# A helical minibinder against a Nup54 domain protein

The starting design is a 65-residue minibinder with two helices joined by a loop. It lies along a mostly helical stretch of its target, the nucleoporin Nup54 alpha-helical domain-containing protein of Aureobasidium pullulans.

Target sequence: MDKHVEPEQTADDDKGDTLVLEKDNARKVAFKALFTTFQTKFQEQKRLEPAHRTAVLSLQHARHEAIWYQAITRLNLQTIDLDNNPSLDQYSHFLRLEVECIKRRSKMNRGLRKIITLADEMVAIEKKIRTEYGAELDQLSTEVRQLFDERTALVRKRLARIKDQCSKVMANARR

Starting binder sequence: MSIEELFEEFYERKGGELLKKIGKAFEKYEKSKGKEFTKEDLIDAIAEIIANFLIDFLEEVKELN

Co-folded model of the target and the binder:
């Protein structure tokens, strides 16, 4: 490819080159902002995942405690003996275990909604990048582009799995 | 004293607090328009409020024995 160098540039040529560079810079700035926002949201979701995983396990533990307590005490919720303090203690303790389950479920659900919101936002940003900034995306190194593709695939897979789990829960609640 | 009489007396004293807590849960749901505080969160909050109310009742019955 031959370089064509002119010894002198006119004001129109300089102005045209300046406008092209300013427009190209504006697109690169806008692309970089979207790309950075995606990566920031991915890191935030990654930061939230251990806490959410802990909340899931914490709820499972509370459920197992309530089930086991009812089983070993043979607690009959249909026949409460109000004249027997050990029986009243058993009913009160079981209710406290159920309250703990409710609290842990609520905490788990709030964490899950944050993860879903981040996933939806990242999918929207990915679509915008691919439709409006394909050239800028293609100019990234192979490693960076592969990382972006891997992260978008992970986000979409997790979102699909969560939505499938929510559909199963809603179907069971109808029974 | 029967269970019904004990509960009626307890509700007379504490029922206002119960209703106030339930009302606050509904307010939170309405302000959120179901987004940050969903219908499921509202149901869970009401269940917790009622369960704690029953726990408080059982503790008072225990103190009478």
């Amino acid at each position: 490819m031959d370089k064509h160098v002119e010894p002198e540039q006119t004001a129109d040529d300089d102005k045209g080159d300046t406008l092209v560079l300013e427009k190209d810079n504006a697109r690169k700035v806008a692309f970089k902002a979207l790309f950075t926002t995606f990566q920031t949201k991915f890191q935030e979701q990654k930061r939230l995942e251990p806490a959410h995983r802990t909340a899931v396990l914490s709820l499972q533990h509370a459920r197992h405690e309530a089930i086991w307590y009812q089983a070993i005490t043979r607690l009959n919720l249909q026949t409460i003996d109000l004249d027997n303090n050990p029986s009243l203690d058993q009913y009160s303790h079981f209710l406290r275990l159920e309250v703990e389950c409710i609290k842990r479920r609520s905490k788990m659900n709030r964490g899950l909604r944050k993860i879903i919101t981040l996933a939806d936002e990242m999918v929207a940003i990915e679509k915008k990048i691919r439709t409006e900034y394909g050239a800028e995306l293609d100019q990234l190194s192979t490693e960076v582009r592969q990382l972006f593709d891997e992260r978008t695939a992970l986000v979409r897979k997790r979102l699909a799995r969560i939505k499938d789990q929510c559909s199963k829960v809603m179907a069971n609640a109808r029974r | 004293m029967s269970i019904e009489e004990l509960f009626e007396e307890f509700y007379e004293r504490k029922g206002g607090e119960l209703l106030k807590k339930i009302g606050k849960a509904f307010e939170k749901y309405e302000k959120s328009k179901g987004k940050e505080f969903t219908k499921e969160d509202l149901i869970d909050a009401i269940a917790e409020i009622i369960a704690n109310f029953l726990i408080d009742f059982l503790e008072e019955v225990k103190e009478l024995n």

Binder positions run from 1 to 65, and every residue named here from 80 upward is the target's. Binder helix 2 makes most of the contacts: D41 and D44 pair with target R113 and R105, while I55, L58 and V61 meet target L95, Y91 and L88. Helix 1 touches target L82 through I3.

Every gain, loss or lack of change described here, like every structure, is a computational estimate rather than a measurement. Each design is made from, and compared with, the best so far, called the incumbent.

## Helix 2 and its flanking loops

Q: What does I3M/E36Q/I55Y/K62I do to the starting design?

A: The modelled interface deteriorates. In the incumbent, I55 rests against target L95 and R96, and K62 forms a salt bridge with D89. Tyrosine may crowd the first site, and isoleucine cannot supply the charge for the second. The variant has no reliable placement, however, and no single mutation can be blamed.

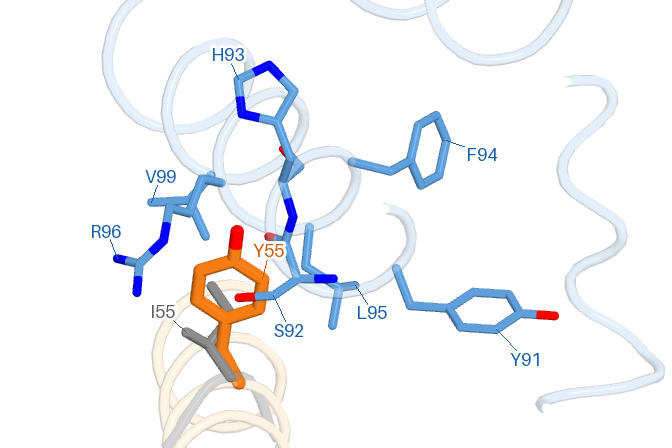
I55Y overlaid on the incumbent's pose near target L95 and R96, with the old side chain gray, the new one orange and target residues blue. Dashes in these pictures mark polar contacts in a single prediction; the description keeps to bonds found in a majority of the models.

Q: How does N65Q, at the binder's C-terminus, fare?

A: It scores below the incumbent. N65 hydrogen-bonds to target N85 and the backbone of L82. Glutamine carries the same amide one carbon farther out, which may spoil that geometry, although its position is uncertain.

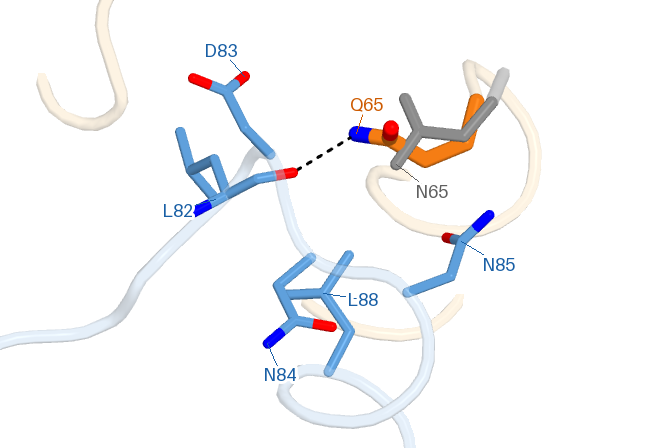
N65Q beside target L82 and N85.

Q: What follows from I55W in helix 2?

A: The predicted effect is negative. Isoleucine fits against target L95 and R96, whereas the tryptophan design finds no convincing pose. A plausible reading is that this spot has too little room for an indole ring.

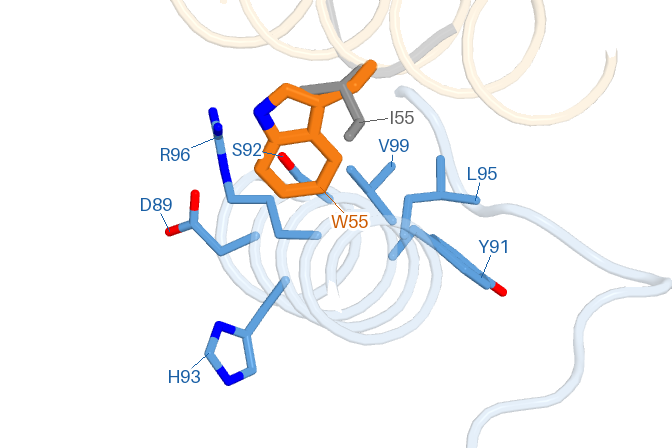
I55W laid onto the incumbent's pose near target S92, L95 and R96.

Q: How does E40A/D44P/E48A/K62Y compare?

A: This design scores below the incumbent. E40 has no lasting target contact, but D44 and K62 form salt bridges with R105 and D89, and E48 lies across V99, I102 and K103. The mutations remove those charges and put a proline, which lacks a backbone hydrogen-bond donor, inside helix 2. Either change could explain why the pose becomes unclear.

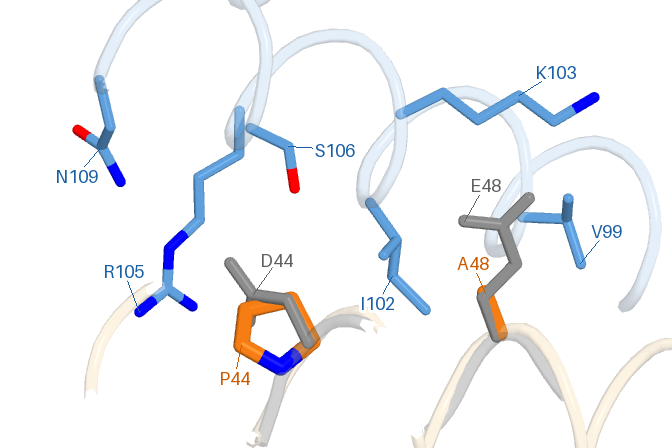
D44P and E48A on the incumbent's pose, facing target V99, I102, K103 and R105.

Q: What about the charge reversal E59K?

A: The modelled interface deteriorates. E59 sits close to the like-charged target D89, but it also hydrogen-bonds to S92 and pairs with R96. Lysine might relieve one repulsion only to create another with R96. No trustworthy pose is available to confirm this.

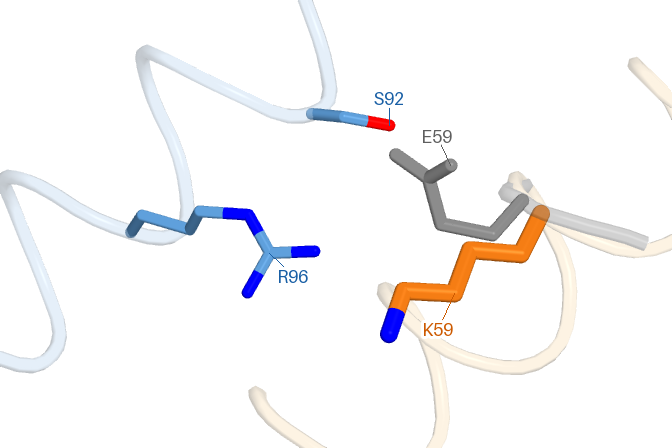
E59K with target S92 and R96.

Q: What happens with D44Y/E48Y/N52F/I55L along helix 2?

A: The predicted effect is negative. Aromatic rings replace the acids next to target I102, K103 and R105, as well as an asparagine that only grazes V99. Losing the R105 salt bridge may outweigh any added hydrophobic surface, but the new contacts are unresolved, and I55L could also contribute.

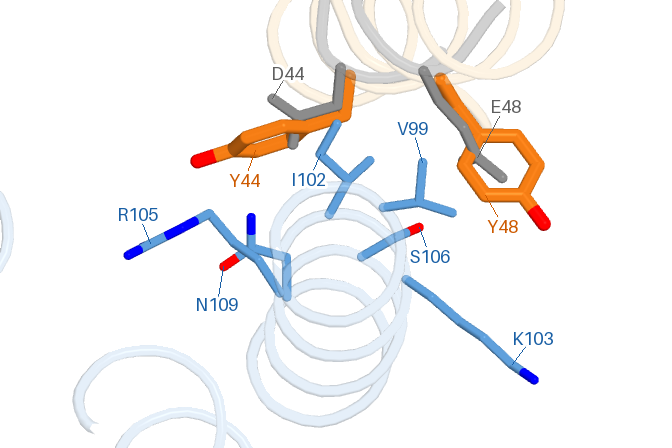
D44Y and E48Y near target I102, K103 and R105.

Q: Where does D41E leave the design?

A: It scores below the incumbent. D41 forms a salt bridge with target R113. Glutamate keeps the charge, yet the binder cannot be placed with confidence, suggesting that side-chain length also matters here.

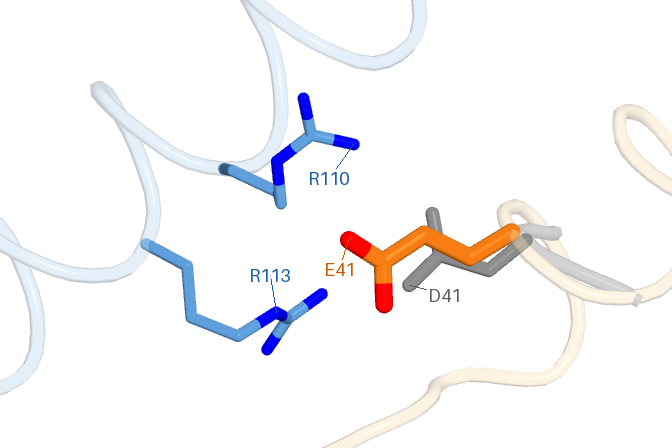
D41E with target R110 and R113.

Q: What is the effect of E48P/I55M/V61M/K62Y?

A: The modelled interface deteriorates. Flexible methionines replace the branched side chains that meet target L95 and R96 (I55) and L82 and L88 (V61). Tyrosine gives up the charge that pairs with D89, and proline may distort helix 2. Without a dependable pose, these explanations remain possibilities.

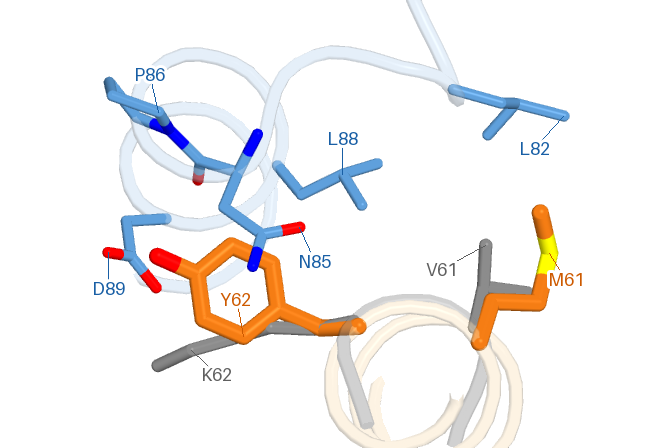
K62Y and V61M superimposed on the incumbent's pose near target L82, L88 and D89.

Q: How does I3L/E48L/L54F/N65D turn out?

A: Its predicted effect is negative. I3 and N65 both meet target L82, E48 reaches K103, and L54 skims L95. Aspartate lacks the amide hydrogen that N65 probably donates to the L82 backbone. That is one possible cost, though the pose is unsettled and the mutations are not separated.

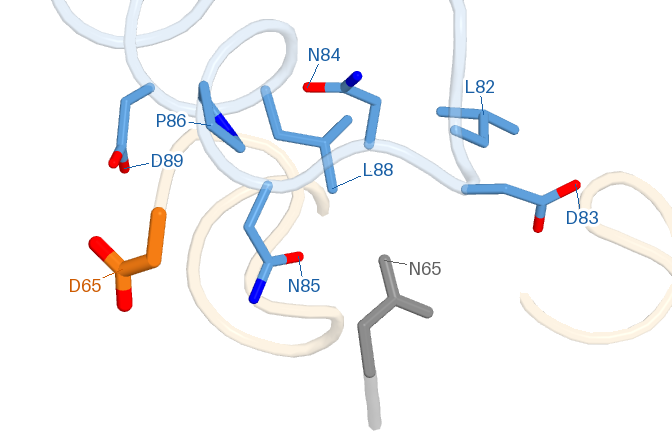
N65D placed on the incumbent's pose beside target L82, D83 and N85.

## The middle of helix 2 and its surroundings

Q: What does L54A do?

A: The design scores below the incumbent. L54 only brushes target L95, so its contacts hardly explain the result, and the variant's placement is uncertain. Leucine may help support the binder's own fold.

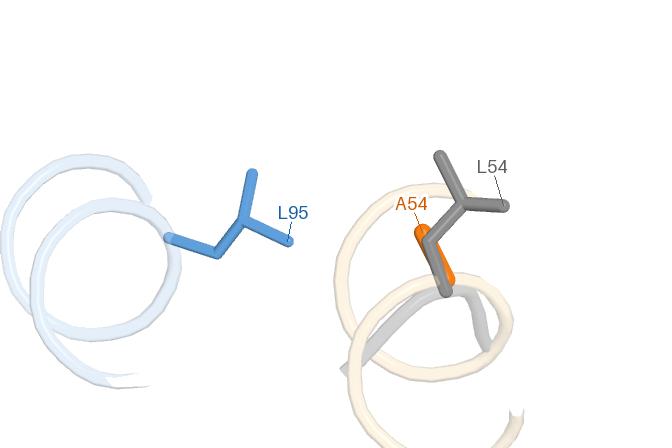
L54A next to target L95.

Q: What comes of L6K/I46V/N52L/L58F?

A: The modelled interface improves greatly, and this design becomes the incumbent. Where L58 meets only target Y91, F58 reaches I80, L82, L88, Y91 and L95, apparently filling a hydrophobic hollow between the target's loop and helix. L52 settles against V99, which asparagine scarcely reached, and K6 gives helix 1 a new salt bridge with D83. Position 46 still has no steady target contact.

Elsewhere, I55 gains contact with target S92, while E59 loses its bonds to S92 and R96. The new packing and salt bridge probably outweigh that loss, but no mutation can be credited alone.

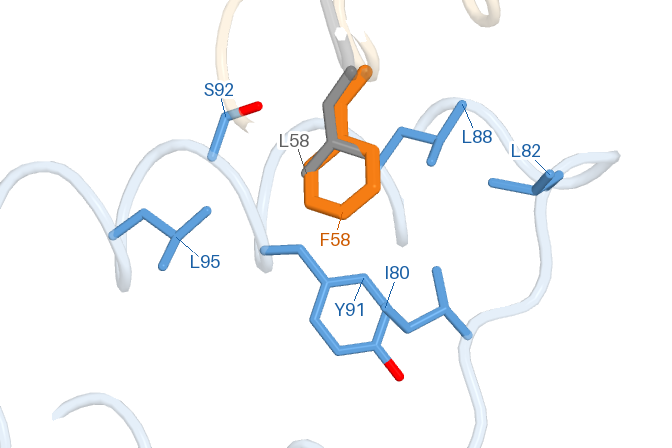
L58F among target I80, L82, L88, Y91 and L95.

Q: How does A51L fare on this background?

A: It scores above the incumbent and is carried forward. Alanine makes only glancing contact with target L95 and V99, whereas leucine lies against E98 and V99. The longer nonpolar side chain seems to close a gap between the helices, next to binder L52.

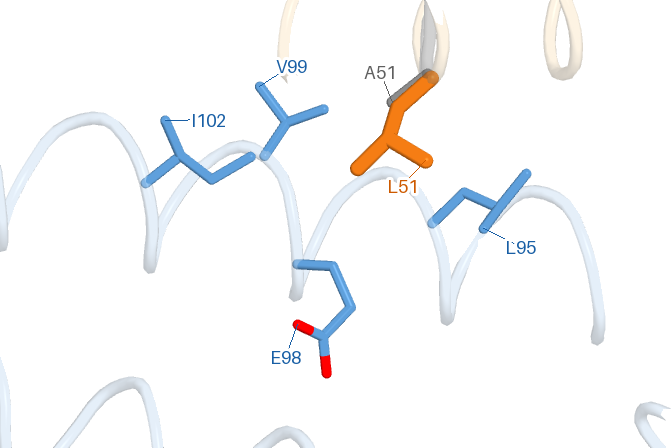
A51L facing target L95, E98, V99 and I102.

Q: What does A45E change?

A: The predicted effect is about neutral, so the incumbent keeps A45. Neither side chain makes a persistent target contact, which probably explains why the added charge matters so little.

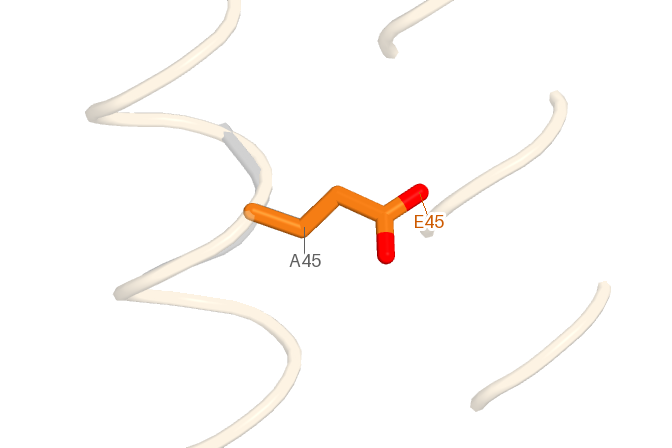
A45E, with no target residue close enough to draw.

## Along the contact face of helix 2

Q: How does D44N/I55L/F58L/N65K compare?

A: It scores far below the incumbent. D44 now hydrogen-bonds to target S106 as well as meeting I102 and R105, and asparagine cannot keep its salt bridge. F58L removes the ring from the hollow around L88 and Y91, and N65K replaces the amide that bonds to L82 and N85. Any of these could contribute, and no clear pose emerges.

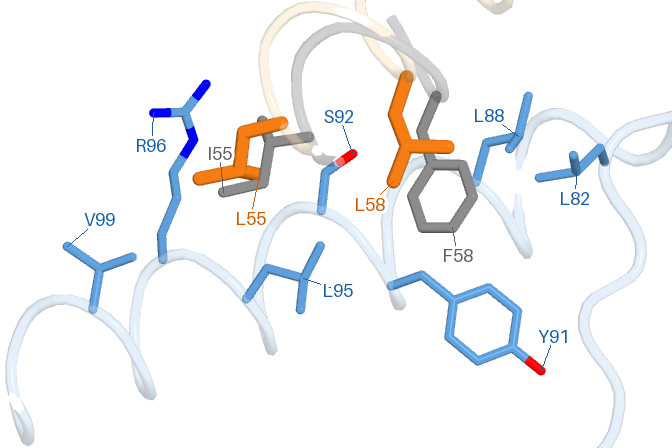
F58L and I55L near target L88, Y91, L95 and R96.

Q: What results from D44Y/I55H/N65L?

A: The modelled interface deteriorates sharply. Tyrosine lacks the charge for target R105, histidine brings a polar ring to the site beside L95, and leucine's side chain cannot hydrogen-bond to L82 or N85. These mismatches are inferred from the incumbent, since the variant cannot be reliably positioned.

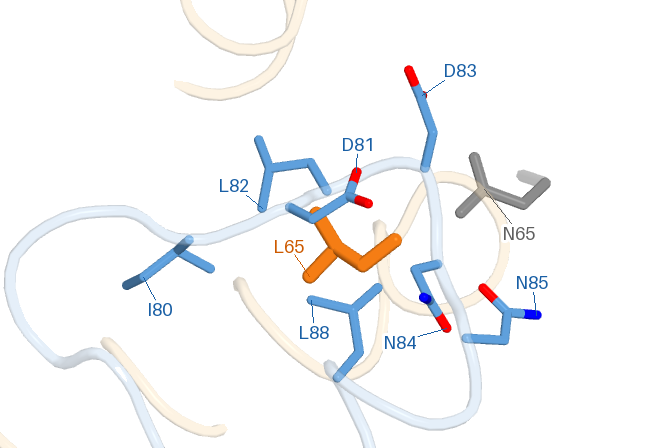
N65L overlaid on the incumbent's pose near target L82 and N85.

Q: And F58G/E59Y/K62L?

A: The predicted effect is strongly negative. E59Y removes an acid close to target D89, but K62L removes that residue's salt-bridge partner. Glycine leaves nothing to fill the space around F58 and may loosen helix 2. The losses presumably dominate, although the resulting arrangement is unknown.

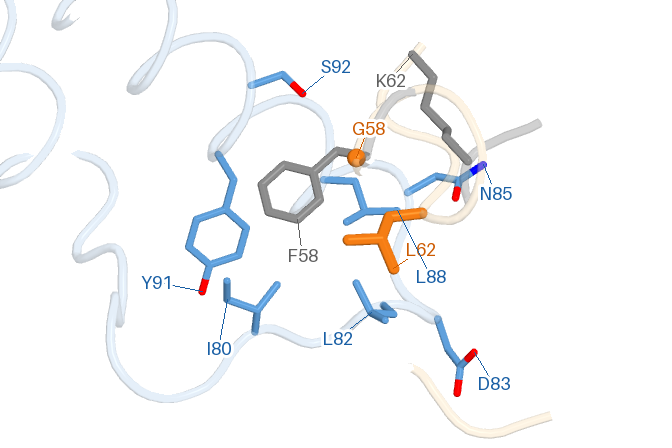
F58G and K62L on the incumbent's pose, with target L82, N85, L88 and Y91.

## Helix 1 and the connecting loop

Q: What does I3F/E4K/K33G do?

A: The modelled interface improves, and all three mutations are kept. F3 rests on target L82 as I3 did, while positions 4 and 33 have no stable target contact before or after. The contacts therefore do not explain the gain. The ring may cover L82 more fully, or the other mutations may suit the binder's charge balance or loop shape.

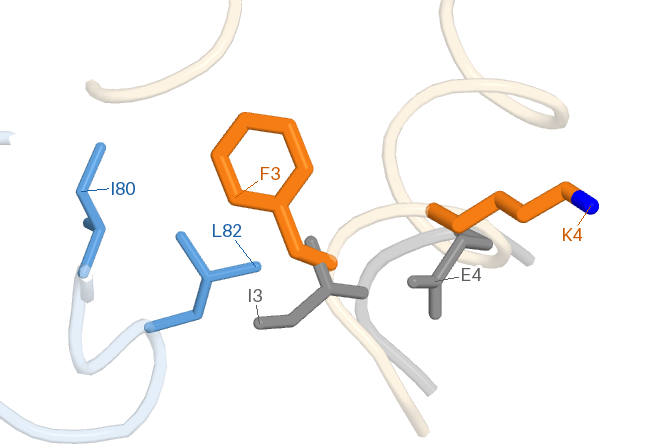
I3F and E4K with target I80 and L82.

Q: How does K6L/T38Q/D44Y/I55F fare?

A: It scores far below the incumbent. K6 and D44 supply salt bridges to target D83 and R105, which neither replacement can form. T38 leans on R113, and I55 on L95 and R96, where phenylalanine may be too bulky. The pose is doubtful, and the loss cannot be divided among the mutations.

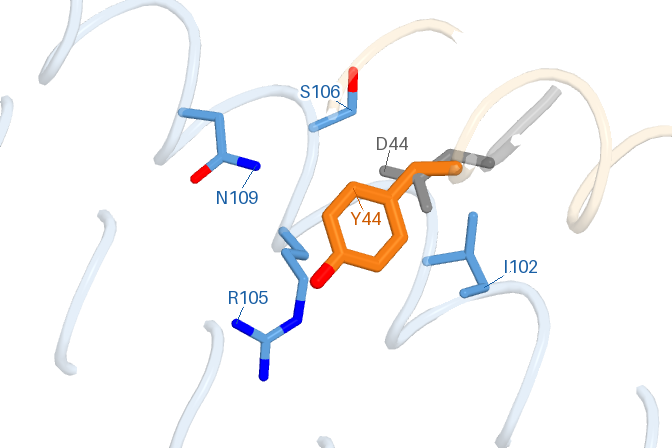
D44Y near target I102, R105 and S106.

## The whole interface

The best design carries I3F/E4K/L6K/K33G/I46V/A51L/N52L/L58F. It scores far above the start, and its interface is predicted with confidence.

Final binder sequence: MSFKEKFEEFYERKGGELLKKIGKAFEKYEKSGGKEFTKEDLIDAVAEIILLFLIDFFEEVKELN

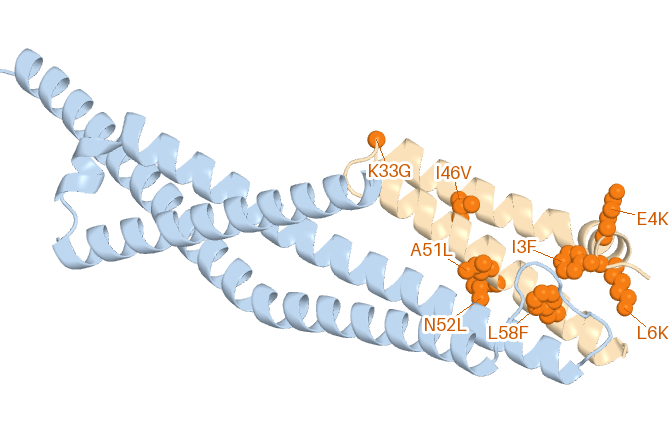
The final complex, with the target pale blue, the binder pale orange and side chains that differ from the start as orange spheres.

The predictions favor a continuous hydrophobic face on the binder. An aromatic F58 sits among target I80, L82, L88, Y91 and L95, while F3, F57 and V61 also cover L82. L54 and I55 meet L95, and leucines at 51 and 52 meet V99. Of the retained mutations, only A51L shows its benefit in isolation.

Around that face, they favor matched polar groups: lysines at 6 and 62 for target D83 and D89, aspartates at 41 and 44 for R113 and R105, and asparagine at 65 for N85 and the L82 backbone.

Single mutations argue against lengthening D41 or N65, trimming L54 to alanine, or placing tryptophan at 55 or lysine at 59, at least in the starting design. With less certainty, since the evidence comes from combined mutations, the predictions also disfavor proline or glycine within helix 2, other replacements for I55, and uncharged residues at 44, 48 or 62.